The target is a DUF3293 domain-containing protein from Actinomycetospora, and the sequence shown may be one domain of it. Its binding site is formed mainly by strands and neighbouring loops, where hydrophobic side chains mingle with arginines.

Target sequence: MPDPSGPPPRDERLAGYRRAQVVFTRPDGGRLTVRPAARPGPYPCGASPVHVLTAHNPGPERPGDAENRRRQRALEADLAAAGLTVVRAVASAPDGTHAEESAAVVGWDDAAALALARRHGQDALFRWSAEAWEVVPCDGGPPLRSGWTVERG

The starting design is a helical minibinder of 70 residues: SIVEKLMKEARELIEKVKREGYVTDKDKENAAYLMLFLIEEMQKAEKKGNKKIEKQIDELLEELDKIVKA

Computed backbone of the complex, before any changes:
């Protein structure tokens, strides 16, 4: 008999990640939106992957904005201590709701990125490369791959 | 124009790094932003068939990638 006391099924928890968009933001206000899509799009960073991480809303938690900001500052401090190249990003539902401040990291080791996302309680991270837009589960499960589009604005 | 501004910023960063002979963490951050934001302009240049702009952006992306990896 199934045990209903456990957390929601893993695939259900990952479904939101698969639908999400990521918006990269320059300090001058410029915005670039990446969305999953059927076909591959352009990729700017050569052989280097981009990992997009957040510290917002770990696991089932939905803390208030102030706590989520504190968590994100802690993640950013970990990234800075590691000497990583970081770009600001926001992950959200396609309509922009459920926005989570995120950090995009260029040229980072896959295992290290997953370990940090797990340390911050996240179920997954995004990985972007010339080959795919991916949702990468922190539990070691197979990535969920797609193409992508890029749009200014 | 936006593409000219981004290309100018990229050239200035590349020249700064060449002149100084080292790459700072801020230089890497700036390079990563420029690479990301030039990609849409590359797409637009390709769609319009502007081979000169395509080549210029492609060369800049190559140099910016070296800065990020430094």
């Amino acid at each position: 008999m199934p045990d209903p006391s456990g957390p929601p099924p893993r695939d259900e928890r990952l479904a939101g990640y698969r639908r999400a968009q990521v918006v990269f933001t320059r300090p001058d206000g410029g915005r670039l939106t990446v969305r999953p899509a059927a076909r591959p799009g352009p990729y700017p960073c050569g052989a280097s992957p981009v990992h997009v991480l957040t510290a917002h809303n770990p696991g089932p938690e939905r803390p208030g904005d102030a706590e989520n900001r504190r968590r994100q500052r802690a993640l950013e401090a970990d990234l800075a201590a590691a000497g990583l190249t970081v770009v600001r990003a926001v992950a959200s539902a396609p309509d922009g709701t459920h926005a989570e401040e995120s950090a995009a990291v260029v040229g980072w080791d896959d295992a290290a990125a997953l370990a940090l996302a797990r340390r911050h309680g996240q179920d997954a991270l995004f990985r972007w490369s010339a080959e795919a837009w991916e949702v990468v589960p922190c539990d070691g499960g197979p990535p969920l791959r797609s193409g992508w589009t890029v749009e200014r604005g | 124009s936006i593409v000219e501004k981004l290309m100018k910023e990229a050239r200035e960063l590349i020249e700064k790094v060449k002149r100084e002979g080292y790459v700072t963490d801020k230089d890497k951050e700036n390079a990563a932003y420029l690479m990301l934001f030039l990609i849409e302009e590359m797409q637009k240049a390709e769609k319009k068939g502007n081979k000169k702009i395509e080549k210029q952006i492609d060369e800049l992306l190559e140099e910016l990638d070296k800065i990020v990896k430094a």

All structures and changes in binding described here are computed rather than measured. Each design modifies the best so far, called the incumbent. Binder residues are spelled out (tyrosine 33), whereas target residues take three-letter names (Arg26).

## Design 1

Isoleucine 2 changes to lysine, glutamate 29 to leucine and phenylalanine 37 to tryptophan. The first two only graze the target, while the phenylalanine lies against Thr25, Arg26 and Gly30 through Leu32. Predicted affinity decreases. No reliable pose emerges, possibly because the larger ring fits poorly.

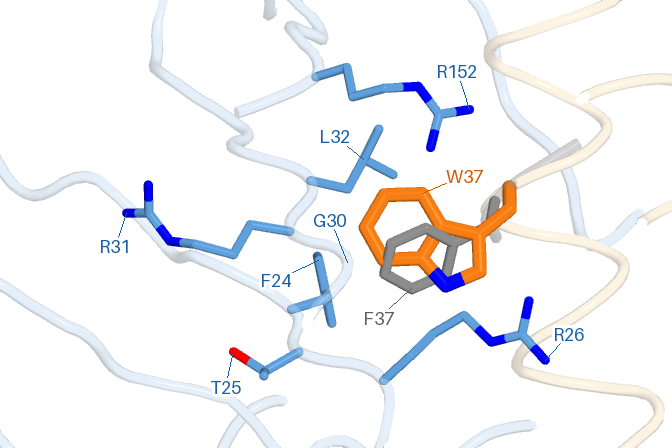
Phenylalanine 37 (gray) to tryptophan (orange), overlaid on the earlier pose, with target residues including Arg26 and Leu32 in blue. The close-ups each come from a single predicted structure, whose polar contacts are dashed; only those that persist from model to model count as bonds in the text.

## Design 2

The replacements are glutamate 40 to alanine and valine 68 to leucine. The glutamate forms a salt bridge with Arg152 and hydrogen-bonds to its backbone, and the valine touches Val106. This design is superior by the score and becomes the incumbent. Alanine 40 brushes Leu32, Val150 and Arg152, leucine 68 reaches Thr85 as well as Val106, and isoleucine 2 settles against Arg152. Added nonpolar packing may outweigh the lost polar bonds.

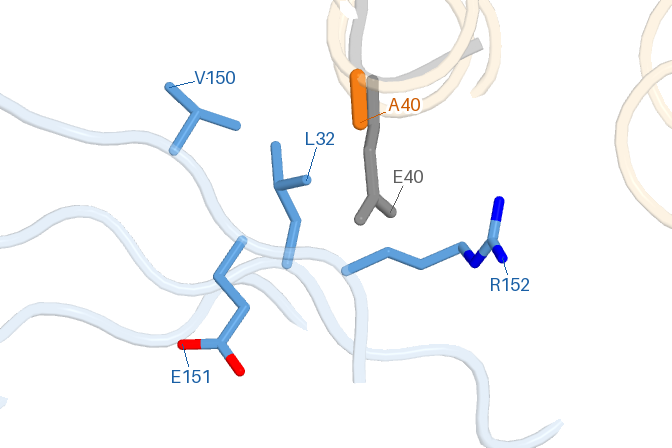
Glutamate 40 to alanine, beside Leu32, Val150 and Arg152.

## Design 3

Glutamate 29, skimming Pro27, Thr85 and Val86, changes to aspartate, and glutamate 41, paired with Arg152, to alanine. Predicted affinity decreases sharply. The binder cannot be placed reliably, perhaps because its remaining salt bridge to Arg152 is gone.

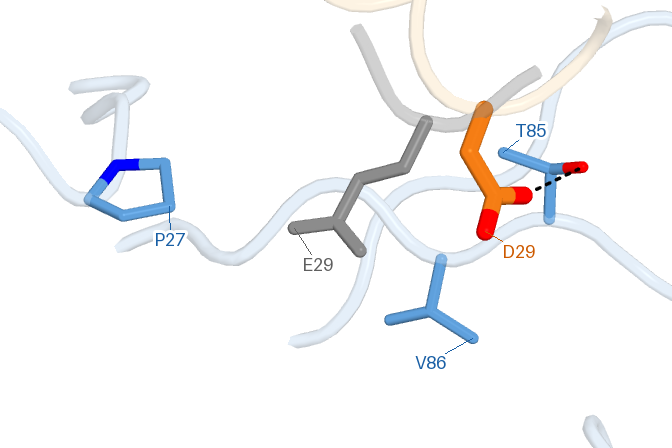
Glutamate 29 to aspartate, near Pro27, Thr85 and Val86.

## Design 4

Isoleucine 2 to alanine alters a contact with Arg152, and glutamate 9 to serine replaces the salt-bridge partner of Arg26. The pair is computed to be highly unfavorable. The pose is uncertain, and both shorter side chains plausibly loosen the first helix's hold.

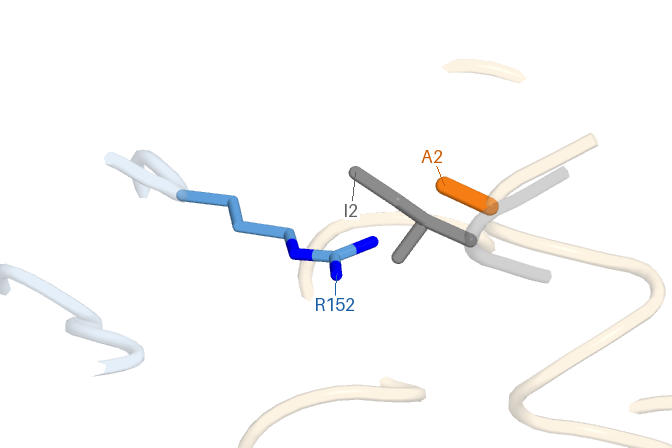
Isoleucine 2 to alanine, beside Arg152.

## Design 5

Glutamate 29 changes to histidine, methionine 35 to isoleucine and phenylalanine 37 to tyrosine. The methionine rests on Pro44 and Cys45, the phenylalanine on Arg26 and Gly30 through Leu32. By the model, the design is far less likely to bind and has no dependable pose. The added hydroxyl or the branched isoleucine may disturb packing.

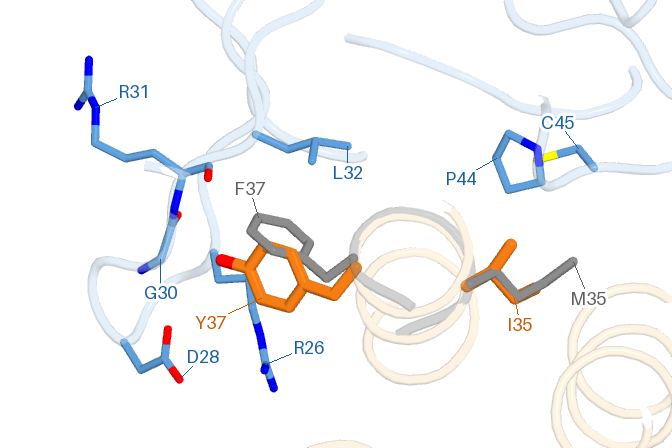
Phenylalanine 37 to tyrosine and methionine 35 to isoleucine, overlaid on the earlier pose near Leu32 and Pro44.

## Design 6

Isoleucine 2 to tyrosine and glutamate 41 to glutamine both replace partners of Arg152. The design is inferior by the score, and its placement is unclear. Glutamine keeps glutamate's shape without its charge, so the lost salt bridge could contribute, as could tyrosine's bulk.

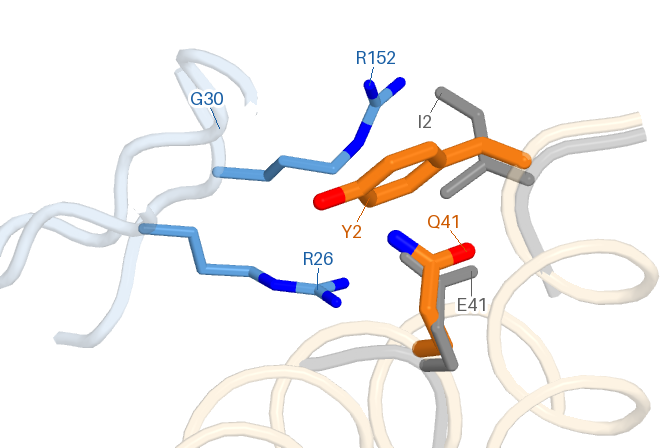
Isoleucine 2 to tyrosine and glutamate 41 to glutamine, with Arg26, Gly30 and Arg152.

## Design 7

Isoleucine 2, against Arg152, changes to phenylalanine; leucine 34, grazing Arg26, to isoleucine; and phenylalanine 37, on the patch around Leu32, to asparagine. This is predicted to diminish binding greatly. No pose is well defined, and small, polar asparagine probably cannot reproduce the ring's packing.

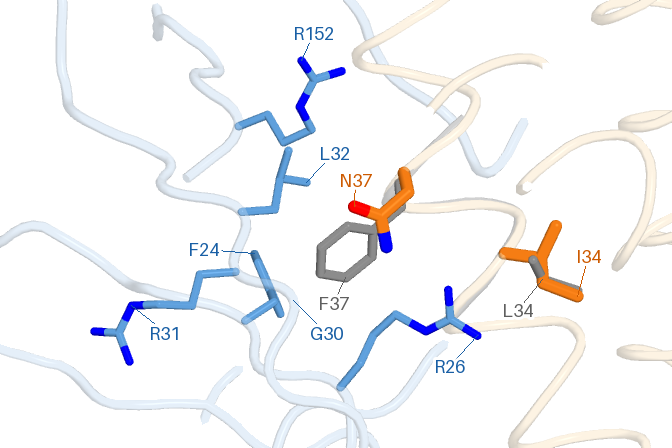
Phenylalanine 37 to asparagine and leucine 34 to isoleucine, overlaid on the earlier pose near Arg26 and Leu32.

## Design 8

Aspartate 25, without a steady partner, changes to arginine; leucine 36, against Phe24, Val87 and Trp128, to isoleucine; and glutamine 43, on Pro42, to phenylalanine. Predicted affinity increases, and all three are carried forward.

Arginine 25 brushes Ala80 and Gly83, isoleucine 36 keeps Phe24 and Val87, and phenylalanine 43 lies on Pro42. Phenylalanine 37 gains Phe24 and Thr25, while tyrosine 33 loses Thr25 and lysine 28 loses Thr85. Aromatic rings pack well against proline, which may help, although no replacement is tested alone.

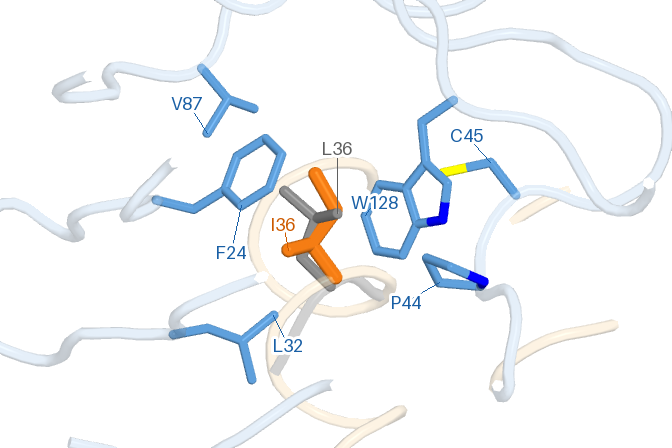
Leucine 36 to isoleucine, among Phe24, Val87 and Trp128.

## Design 9

Glutamate 9, paired with Arg26, changes to arginine; arginine 25, near Ala80, to tryptophan; and phenylalanine 37, touching Phe24 and Leu32, to isoleucine. The design is far inferior by the score and lacks a trustworthy pose. Repulsion from Arg26 and loss of the flat ring are both plausible causes.

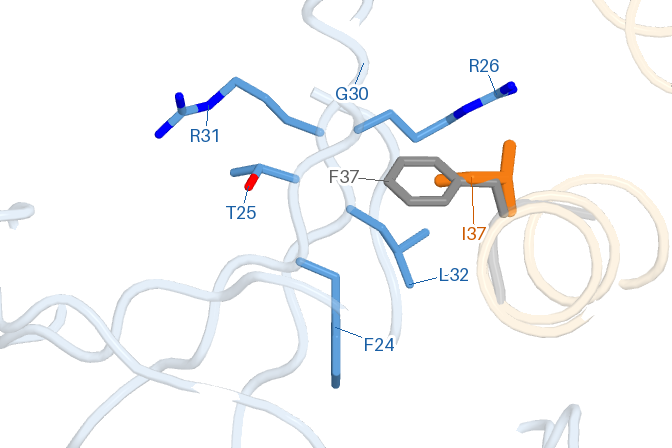
Phenylalanine 37 to isoleucine, overlaid on the earlier pose near Phe24, Arg26 and Leu32.

## Design 10

Methionine 35, on Pro44 and Cys45, changes to isoleucine. Beside Leu32, phenylalanine 37 changes to lysine and alanine 40 to valine. Predicted affinity decreases steeply, leaving the pose unresolved. Burying a charge where the ring sits would probably be costly.

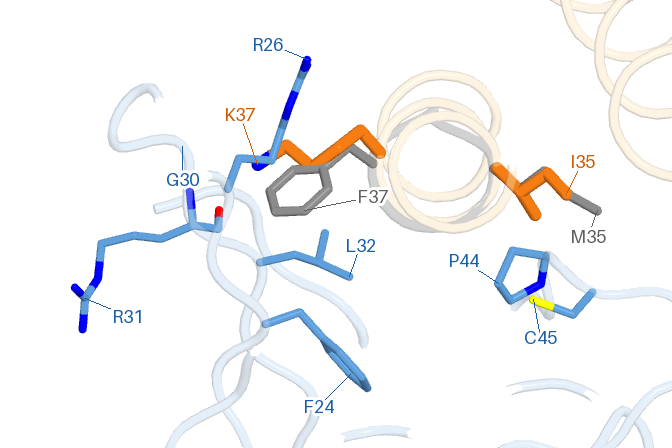
Phenylalanine 37 to lysine and methionine 35 to isoleucine, overlaid on the earlier pose near Leu32 and Pro44.

## Design 11

Methionine 35 to lysine and isoleucine 39 to lysine alter contacts with the loop from Pro42 to Cys45, while alanine 40, near Leu32, changes to isoleucine. The set is computed to be very unfavorable. Contacts cannot be assigned, but the lysines may suit this uncharged loop poorly, and position 40 may lack room.

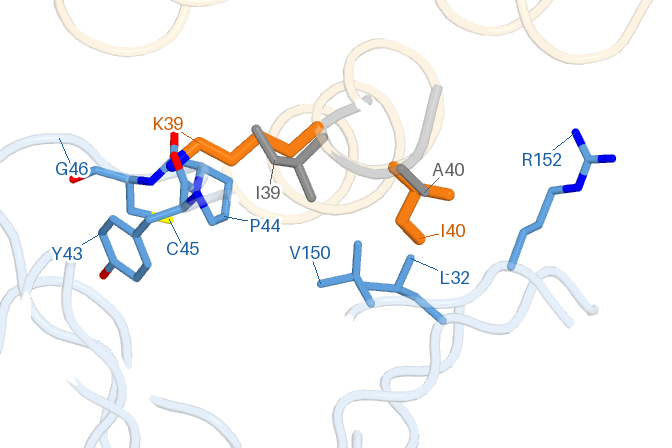
Isoleucine 39 to lysine and alanine 40 to isoleucine, with Leu32, Pro44 and Val150.

## Design 12

Glutamate 29, lightly touching Thr85 and Val86, changes to valine, and isoleucine 39, against Pro42, Tyr43 and Pro44, to phenylalanine. By the model, this design is much less likely to bind. Its pose is undetermined; the ring may crowd the loop, or the glutamate may matter more than its contacts suggest.

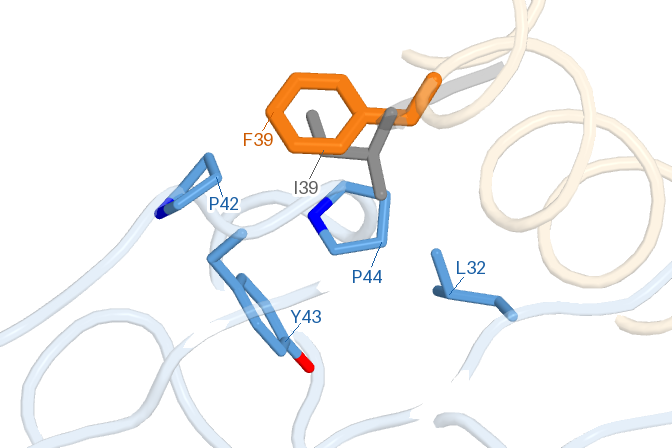
Isoleucine 39 to phenylalanine, beside Pro42, Tyr43 and Pro44.

## Design 13

Leucine 6 changes to aspartate, glutamate 29 to methionine and tyrosine 33 to arginine. The first two make marginal contacts, whereas the tyrosine meets Arg26, Pro27 and Val87 and hydrogen-bonds to the Arg88 backbone. These replacements are predicted to diminish binding severely. No convincing pose results, perhaps partly because the new arginine would repel Arg26.

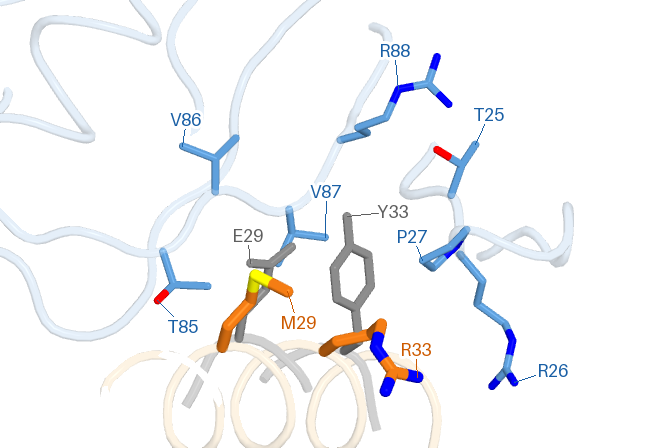
Tyrosine 33 to arginine and glutamate 29 to methionine, with Arg26, Val86 and Arg88.

## Design 14

Alanine 32, grazing Thr85, Val87 and Val106, changes to valine; glutamate 46, with no steady contact, to lysine; and aspartate 65, just reaching Cys45, to glutamate. The combination is predicted to boost binding and becomes the incumbent.

Valine 32 sits against Val87 and Val106, lysine 46 finds no stable partner, and glutamate 65 only skims Cys45 through Ala47. Isoleucine 36 loses Val87, and phenylalanine 37 loses Thr25. Filling a small hydrophobic gap is a plausible explanation, though the three effects cannot be separated.

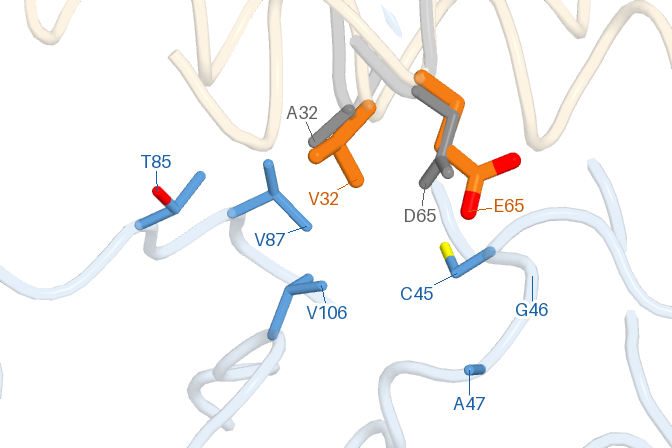
Alanine 32 to valine and aspartate 65 to glutamate, with Cys45, Val87 and Val106.

## Design 15

Glutamate 9, bridging to Arg26, changes to tyrosine; lysine 44, near the like-charged Arg152, to aspartate; and leucine 68, on Thr85 and Val106, to aspartate. Predicted affinity decreases greatly, and the pose is unreliable. Losing a salt bridge and hydrophobic packing probably outweighs any relief of repulsion.

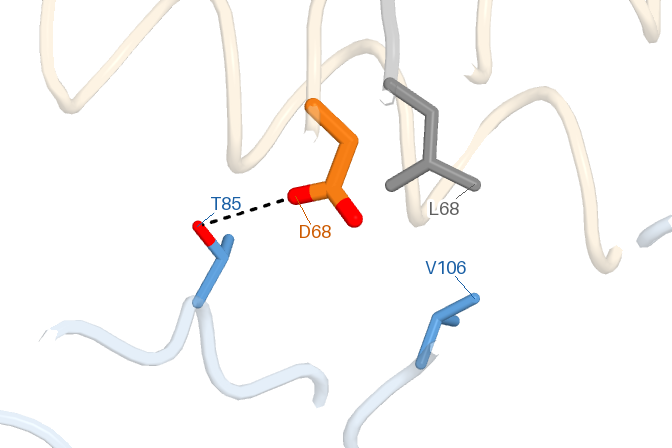
Leucine 68 to aspartate, beside Thr85 and Val106.

## Design 16

Glutamate 29, skimming Thr85 through Val87, changes to tryptophan. Isoleucine 36 to valine and phenylalanine 37 to glutamine both replace partners of Phe24 and Leu32. The design is far inferior by the score. It has no settled pose, possibly because the central helix offers less hydrophobic surface to that patch.

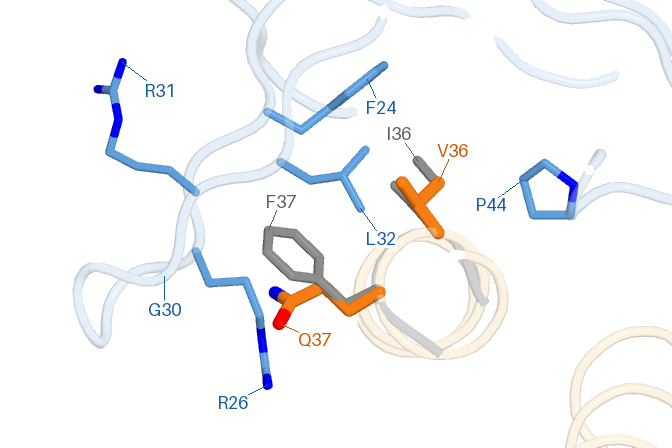
Phenylalanine 37 to glutamine and isoleucine 36 to valine, overlaid on the earlier pose near Phe24 and Leu32.

## Design 17

Glutamate 29 to tryptophan now accompanies tyrosine 33 to methionine. The tyrosine contacts Arg26, Val87 and the Arg88 backbone. The pair is computed to be strongly unfavorable, with no clear placement. Tryptophan may be too bulky beside Val86, and methionine lacks a hydroxyl for hydrogen bonding.

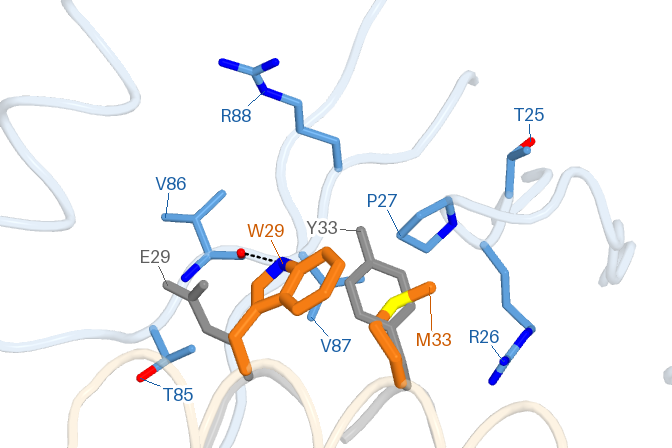
Tyrosine 33 to methionine and glutamate 29 to tryptophan, with Arg26, Val86 and Arg88.

## Design 18

Tyrosine 33, against Arg26, Val87 and the Arg88 backbone, changes to serine, and isoleucine 39, on Pro42 through Pro44, to threonine. Predicted affinity increases, and both replacements are kept. Serine 33 hydrogen-bonds to Arg26, and threonine 39 preserves the loop contacts. Glutamate 29 now presses against Thr85 and Val86 and hydrogen-bonds to the latter's backbone. The smaller side chains may let the helix sit closer.

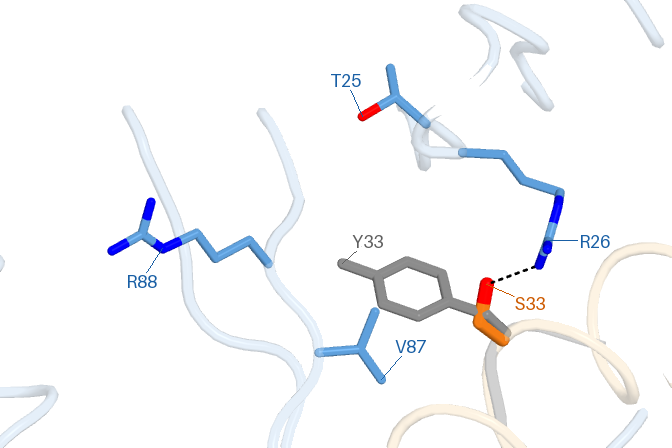
Tyrosine 33 to serine, with Arg26, Val87 and Arg88.

## The resulting interface

Design 18 is the best overall, far superior to the start by the score: SIVEKLMKEARELIEKVKREGYVTRKDKENAVSLMIFLTAEMFKAKKKGNKKIEKQIDELLEELEKILKA

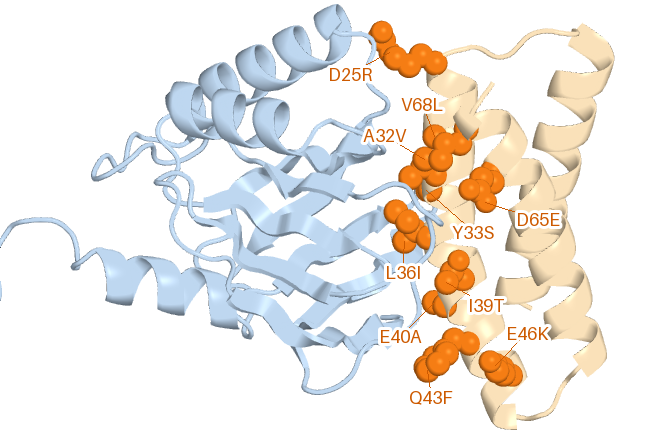
The final complex, with the target pale blue, the binder pale orange and side chains that differ from the start as orange spheres.

Because replacements come in groups, preferences at single positions remain inferences. The predictions favor a largely hydrophobic face on the second helix: phenylalanine 37 against Phe24 and Leu32, isoleucine 36 beside it, and valine 32 on Val87 and Val106, supported by leucine 68 from the third helix. Uncharged methionine 35, threonine 39 and phenylalanine 43 cover the Pro42 loop, and small residues suit positions 33 and 40.

Around this face, the predictions favor glutamates 9 and 41 paired with Arg26 and Arg152, glutamate 29 at the Val86 backbone, and isoleucine 2 against Arg152. They disfavor designs that replace phenylalanine 37, remove those glutamates, put a large ring at position 39, or bring charge to positions 35, 39 or 68.